The starting design is a nanobody (VHH) directed against a core shell protein Gag P30 domain-containing protein from Chiloscyllium punctatum, possibly a single domain of it. All structures and binding effects described here come from computational prediction, not from measurement.

Target sequence: MVILGIKEAAPRSQNFVKSFEVRQEKDETPSAFLKRLKEATRKYSGMDPDNPLAEGLLKVQFVTKSWPDIQKKLQKLDGWSERQMEELLREAQKVYVKRED

Starting design: EVQLVESGGGLVRAGGSLRLSCAASLRTSDLRIILMGWFRQDPGKEREFVAAILWTGGVTSYPDSVKGRFTISKDNARNAVYLQMNNLKPEDTAVYYCAVFVLNLRIIEAGVYWGQGTQVTVSS

Co-folded model of the target and the binder:
Amino acid sequence: MVILGIKEAAPRSQNFVKSFEVRQEKDETPSAFLKRLKEATRKYSGMDPDNPLAEGLLKVQFVTKSWPDIQKKLQKLDGWSERQMEELLREAQKVYVKRED
Amino acid sequence: EVQLVESGGGLVRAGGSLRLSCAASLRTSDLRIILMGWFRQDPGKEREFVAAILWTGGVTSYPDSVKGRFTISKDNARNAVYLQMNNLKPEDTAVYYCAVFVLNLRIIEAGVYWGQGTQVTVSS
């Protein structure tokens, strides 16, 4: 039964603060974390996460809500807020993979 | 801490215009504005995104319901945003809230702050 998807009409902005409560979880890869952030952005802010303005917001959330060691790596990148999300994700993955080794 | 002061709401007839203003006061030098925007809430409904502008570069975003009628602009020197609302419709009646999205550079944390809201009423 697929029909209930439409009952959650247009994106909601109630509890916009909730999108800032999403943090990288134990054992969560940076890619999976970014996916959850995009889902939270759509759900709580009402913005399409692929929108350029939403991307700027997502970069800040991705850097600030990652694990401390990933956060430290990313915040040291000169001009990190102006880098492409793909680059930030790549750098985060490097830290993630190193931890598992 | 951030304090937002909104103004410019009121009662207007359909087809009319209003301009909302919002100024942010940042209490510490550790805060950086990432974006500012406007949301609105009808009585009995959920808060709806209306307009936002990225603080650096000035990229804007609007939902289809207001695109072409509403324009957001900013004044970086005053930490202020403005919402020009043209061709207003009764459906635009709502409390309009200013929001600012900030990054705290000291603790590397992001947050959102809301204004008190300003009533916009569009009569037919």
């Amino acid at each position: 039964m697929v029909i209930l998807g439409i009952k959650e009409a247009a994106p909601r902005s109630q509890n916009f603060v909730k999108s800032f409560e999403v943090r990288q979880e134990k054992d969560e890869t940076p890619s999976a974390f970014l996916k959850r952030l995009k889902e939270a952005t759509r759900k709580y802010s009402g913005m399409d996460p692929d929108n350029p303005l939403a991307e700027g917001l997502l970069k800040v959330q991705f850097v600030t809500k990652s694990w401390p060691d990933i956060q430290k790596k990313l915040q040291k990148l000169d001009g990190w807020s102006e880098r492409q999300m793909e680059e930030l994700l790549r750098e985060a993955q490097k830290v993630y993979v190193k931890r598992e080794d | 801490e951030v304090q937002l002061v909104e103004s410019g709401g009121g009662l207007v007839r359909a087809g009319g215009s209003l301009r909302l203003s919002c100024a942010a006061s940042l209490r510490t030098s550790d805060l950086r504005i990432i974006l500012m925007g406007w949301f609105r809430q009808d009585p009995g409904k959920e808060r709806e995104f209306v307009a936002a502008i990225l603080w650096t570069g000035g990229v804007t975003s609007y939902p289809d319901s207001v695109k072409g009628r509403f324009t957001i602009s900013k004044d970086n020197a005053r930490n202020a945003v403005y919402l020009q609302m043209n061709n207003l419709k009764p459906e635009d009646t709502a409390v309009y809230y200013c929001a600012v999205f900030v990054l705290n550079l000291r603790i590397i944390e992001a947050g959102v702050y809301w204004g008190q809201g300003t009533q916009v009423t569009v009569s037919s």

Numbering is sequential along each chain rather than by an antibody scheme. The nanobody sits on a largely helical surface. Ile34 and Leu35 of CDR1 and Ala52 and Ser61 of CDR2 cover target Leu53, Leu57 and Val60, and Ser61 hydrogen-bonds to target Asn51. In CDR3, Phe101, Ala110 and Val112 gather around target Phe20, Leu103 meets target Trp80, and Glu109 forms salt bridges with target Arg23 and Lys65. Framework residues reach target Arg12, Phe16 and Met47.

## Mutant I108L

I108L leaves predicted binding about the same. Like isoleucine, leucine at this CDR3 position rests against target Thr64, Gln71 and Gln75, and it adds a backbone hydrogen bond to Gln71. The similarly sized side chains appear interchangeable, and the starting design remains the current lead.

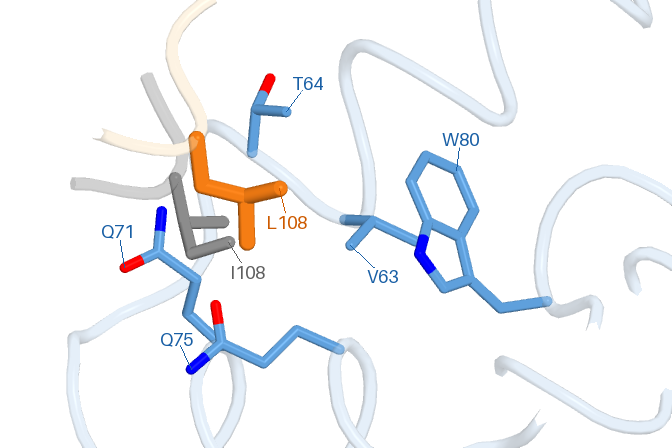
I108L beside target Thr64, Gln71 and Gln75, with the old side chain gray, the new one orange and target residues blue. These views use one predicted model apiece and draw its polar contacts as dashes; only those that persist from model to model count as bonds in the text.

## Mutant F101I, E109N

Together, the CDR3 mutations F101I and E109N are predicted to be harmless. Ile101 keeps the phenylalanine's contacts with target Phe16 and Phe20 and also reaches Leu57. Asn109 replaces the salt bridges to target Arg23 and Lys65 with a hydrogen bond to Lys65. Either the aromatic ring and the charge are dispensable, or the effects cancel. Neither mutation is kept.

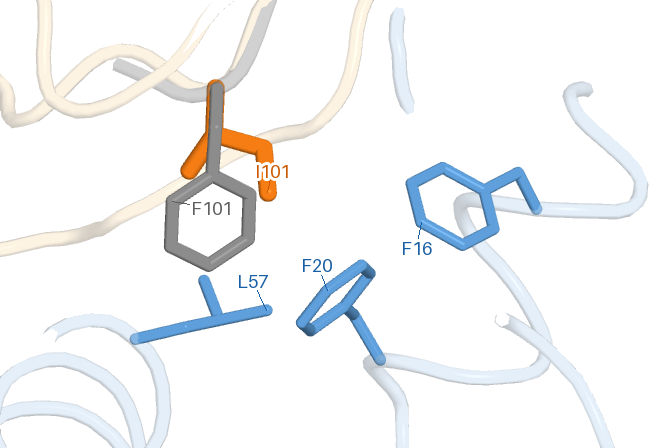
F101I with target Phe16, Phe20 and Leu57, the old binder laid onto the new pose.

## Mutant G111P

Predicted affinity is essentially unchanged by G111P. The CDR3 glycine only grazes target Phe20, and proline makes no stable contact. The nanobody shifts and its Glu109 loses the salt bridge to target Lys65, suggesting that this ion pair contributes little. The current lead stands.

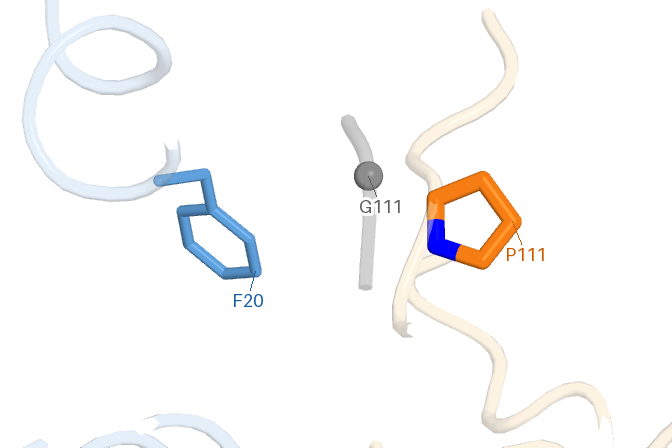
G111P near target Phe20.

## Mutant V112L

V112L is predicted to stabilize the complex. Valine at this CDR3 position touches target Val17 and Phe20, whereas leucine touches only Phe20. Elsewhere, nanobody Phe101 gains contact with target Val60, and Ala110 loses Phe20. The longer side chain may settle the loop better on this hydrophobic surface, though the contacts alone do not explain the gain. This mutant becomes the current lead.

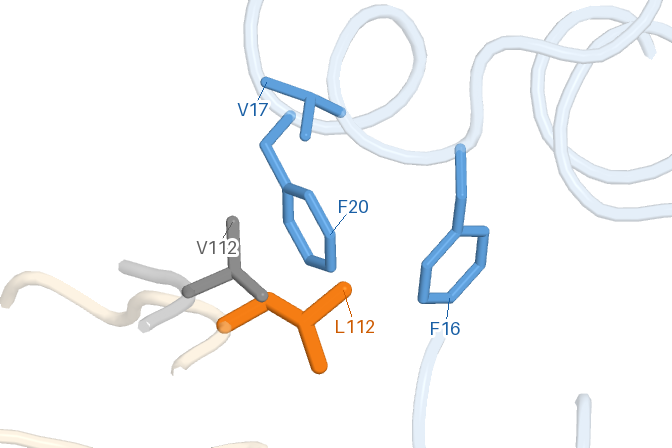
V112L with target Phe16, Val17 and Phe20.

## Mutant F101R

F101R is predicted to impair binding severely. In the current lead, Phe101 lies against target Phe20, Leu57 and Val60; with arginine, the nanobody cannot be placed reliably. Burying a charge among these nonpolar side chains probably costs hydration with no compensating partner. The mutation is rejected.

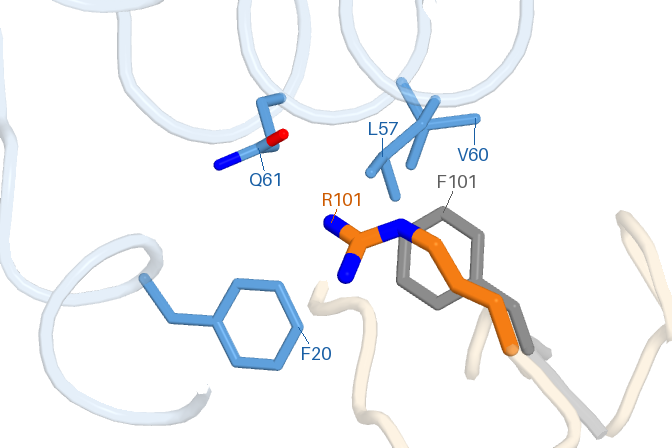
F101R with target Phe20, Leu57, Val60 and Gln61.

## Mutant L35E

With L35E, predicted binding is much weaker. The CDR1 leucine contacts target Leu53 and Leu57, while the glutamate mutant yields no dependable model of the complex. A carboxylate is likely a poor match for these leucines, which cannot hydrogen-bond to it through their side chains. Leu35 stays for now.

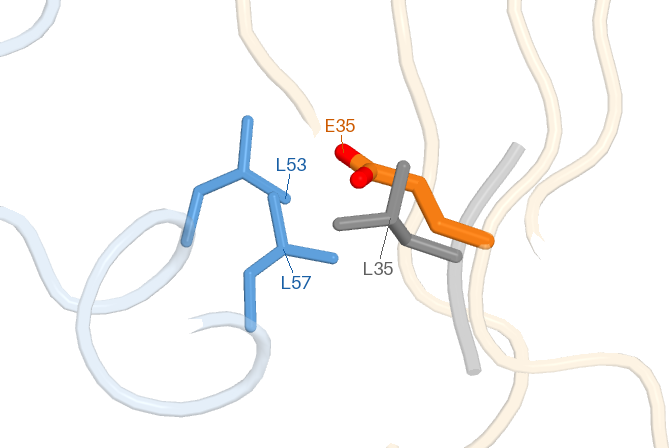
L35E with target Leu53 and Leu57.

## Mutant R32K, S61W

The combination of R32K and S61W is predicted to improve binding. In CDR1, Arg32 has no lasting target contact, but lysine hydrogen-bonds to target Ser81 and forms a salt bridge with Glu82. In CDR2, Trp61 gives up the serine's hydrogen bond to target Asn51 and lays its broad ring against Met47. The pose also shifts. Either new interaction could be responsible, and both mutations enter the current lead.

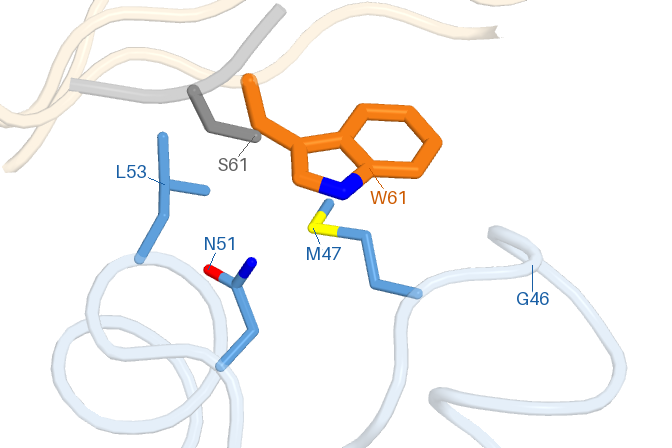
S61W with target Gly46, Met47, Asn51 and Leu53.

## Mutant F101Y, I108N

F101Y with I108N makes little difference to predicted affinity. Tyr101 retains target Leu57 and Val60 but loses Phe20. Asn108 leaves target Thr64 and Gln71, stays against Gln75, and both touches and hydrogen-bonds to Trp80. The partly polar surroundings of position 108 seem able to accommodate an amide. The current lead is unchanged.

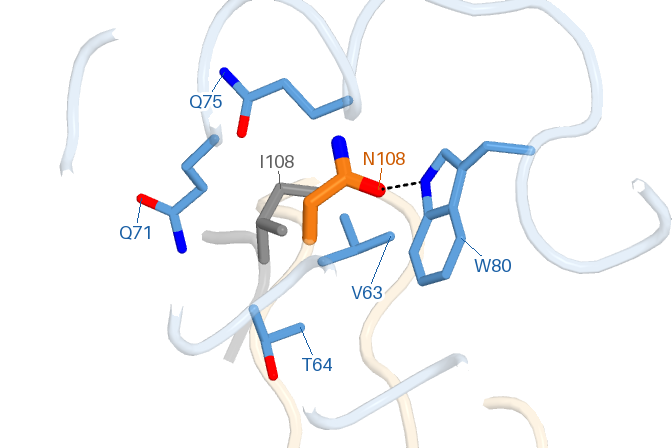
I108N with target Thr64, Gln71, Gln75 and Trp80.

## Mutant L35F, F101L

L35F and F101L together are predicted to destabilize the complex greatly. Phe35 keeps target Leu53 and adds Phe16, while Leu101 holds Phe20 but loses Leu57 and Val60. As the pose shifts, nanobody Phe49 gains target Leu53 and nanobody Val59 loses target Pro52. Moving bulk from CDR3 to CDR1 may spoil the fit even though both positions stay hydrophobic. The pair is discarded.

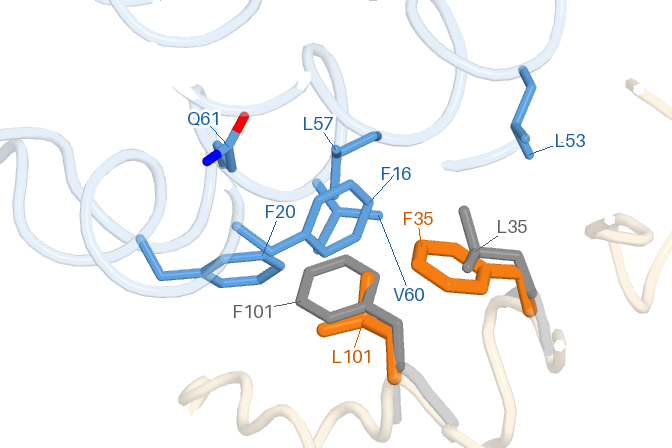
F101L and L35F with target Phe16, Phe20, Leu53, Leu57 and Val60.

## Mutant L103W, E109K

Predicted affinity is far lower with L103W and E109K. In the current lead, Leu103 rests on target Trp80 and Glu109 just brushes Thr64; the mutant has no trustworthy binding mode. Tryptophan may be too large, or lysine may be repelled by target Arg23 and Lys65. These causes cannot be separated, and neither mutation is retained.

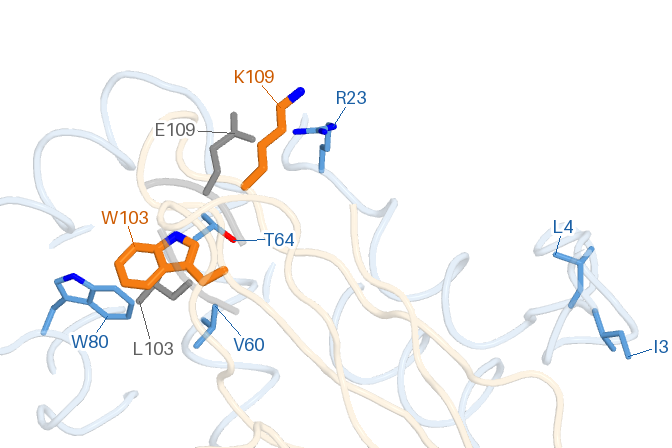
L103W and E109K with target Arg23, Val60, Thr64 and Trp80.

## Mutant L103I, I108S

The pair L103I and I108S is predicted to be very harmful. The original side chains cover target Trp80 and the neighboring Thr64, Gln71 and Gln75, but the mutant's placement is too uncertain to assign contacts. Earlier branching at 103 could disturb the fit, and serine at 108 offers less surface than the tolerated leucine or asparagine. The current lead stays.

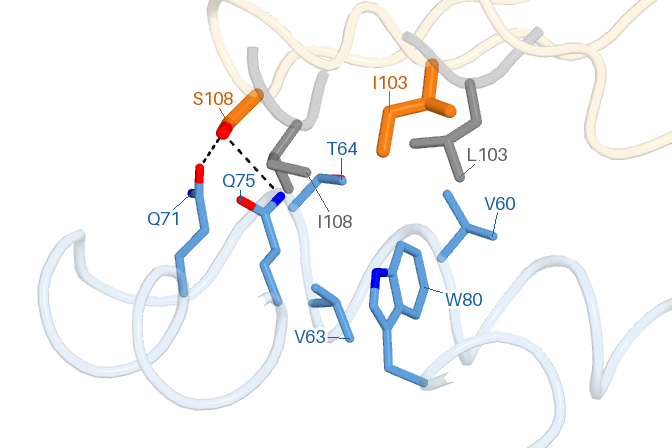
I108S and L103I with target Thr64, Gln71, Gln75 and Trp80.

## Mutant F101L, L103W

Combining F101L with L103W makes predicted binding much weaker. Leu101 touches target Gly56 and Leu57, losing Phe20 and Val60. Trp103 adds target Val60 and Thr64 to its Trp80 contact, but the nanobody adopts a different pose. The large indole may displace CDR3, although F101L also appears in another much weaker mutant. Both mutations are dropped.

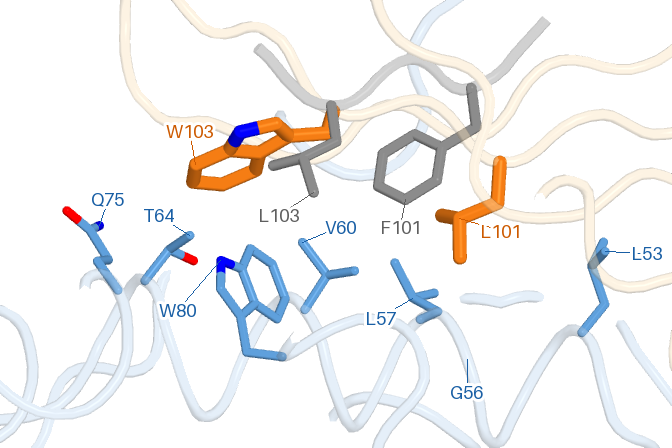
F101L and L103W with target Gly56, Leu57, Val60, Thr64 and Trp80.

## Mutant K32P, I108P

K32P and I108P are jointly predicted to impair binding sharply. No reliable arrangement emerges to replace the bonds from Lys32 to target Ser81 and Glu82, or the contacts of Ile108 with target Thr64, Gln71 and Gln75. Proline removes the charge at 32 and restricts the backbone, so it may distort either loop. The current lead is retained.

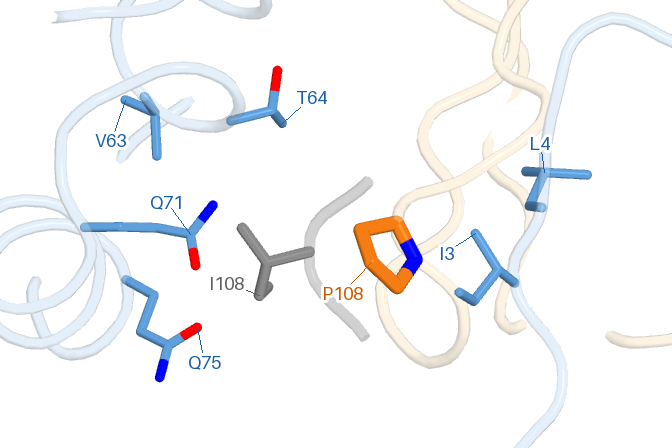
I108P with target Thr64, Gln71 and Gln75, the mutant laid onto the earlier design's pose.

## Mutant A110S, Y113D

Predicted binding is stronger with the CDR3 mutations A110S and Y113D. Ala110 only skims target Val60 and Thr64, whereas serine sits against Thr64, hydrogen-bonds to it and makes a backbone hydrogen bond to Lys65. Position 113 has no persistent contact before or after. Nanobody Leu103 also gains target Val60, and Glu109 pairs with target Arg23. A small hydroxyl beside threonine is a plausible explanation, though it is not tested alone. Both mutations join the current lead.

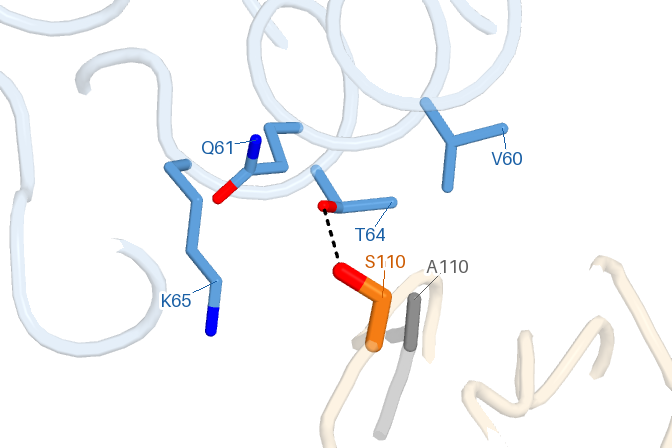
A110S with target Val60, Gln61, Thr64 and Lys65.

## Mutant L35F, L103F

L35F with L103F is predicted to destabilize the complex markedly. Phe35 exchanges target Leu53 for Phe20 while keeping Leu57, and Phe103 exchanges target Val60 for Thr64 while keeping Trp80. Nanobody Phe49 and Ala52 lose target Met47 and Leu53, respectively. The added rings may prop the surfaces apart, and neither is carried forward.

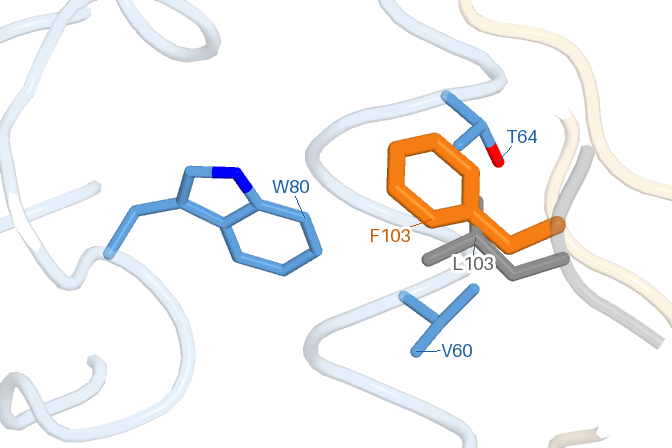
L103F with target Val60, Thr64 and Trp80.

## Mutant L35A, V59S

L35A and V59S together are predicted to be helpful. Ala35 retains only faint contact with target Leu53 and Leu57. In CDR2, Ser59 meets target Pro52 where valine met Leu53, and framework Phe49 loses target Met47. The contacts do not readily explain the gain, although smaller side chains may relieve crowding around target Leu53. This mutant becomes the current lead.

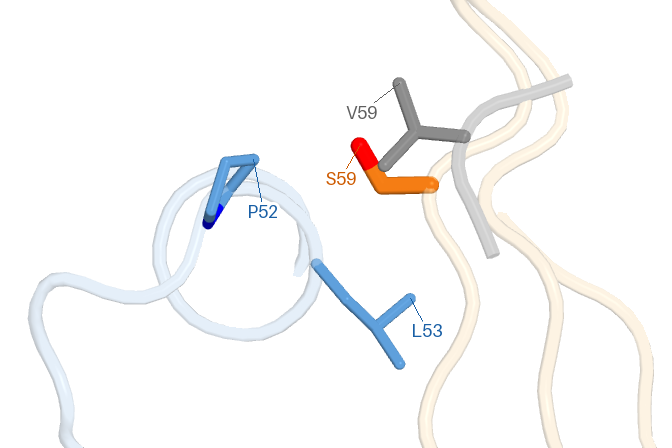
V59S with target Pro52 and Leu53.

## The final design and what the target favors

The best design carries R32K, L35A, V59S, S61W, A110S, V112L and Y113D. Its predicted binding is far stronger than the starting design's, and its interface is modelled with confidence.

Final design: EVQLVESGGGLVRAGGSLRLSCAASLRTSDLKIIAMGWFRQDPGKEREFVAAILWTGGSTWYPDSVKGRFTISKDNARNAVYLQMNNLKPEDTAVYYCAVFVLNLRIIESGLDWGQGTQVTVSS

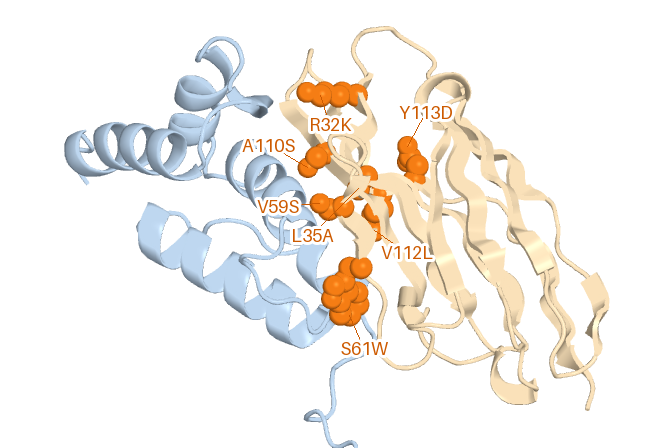
The whole final complex, with the target pale blue, the binder pale orange and side chains that differ from the start as orange spheres.

The predictions favor a close-fitting nonpolar center. Nanobody Phe101 covers target Phe20, Leu57, Val60 and Gln61, supported by Ile34 on Val60, Leu112 on Val17 and Phe20, and framework aromatics on Phe16 and Val17. Isoleucine and tyrosine are tolerated at 101 in the pairs tested, whereas both leucine mutants fare poorly. Leucine is preferred at 103, against target Val60 and Trp80, although every replacement there comes with a second mutation. Position 108 accepts a medium-sized side chain near target Gln75.

Around this center, the favored combinations place lysine at 32 by target Ser81 and Glu82, serine at 110 by target Thr64 and Lys65, tryptophan at 61 against the target's Ser45 to Met47 stretch, and small residues at 35 and 59.

The predictions argue most directly against arginine at 101 and glutamate at 35, both charges facing nonpolar surface. With less certainty, since they arise only in double mutants, they also disfavor aromatic bulk at 35 or 103, proline at 32 or 108, serine at 108 and lysine at 109.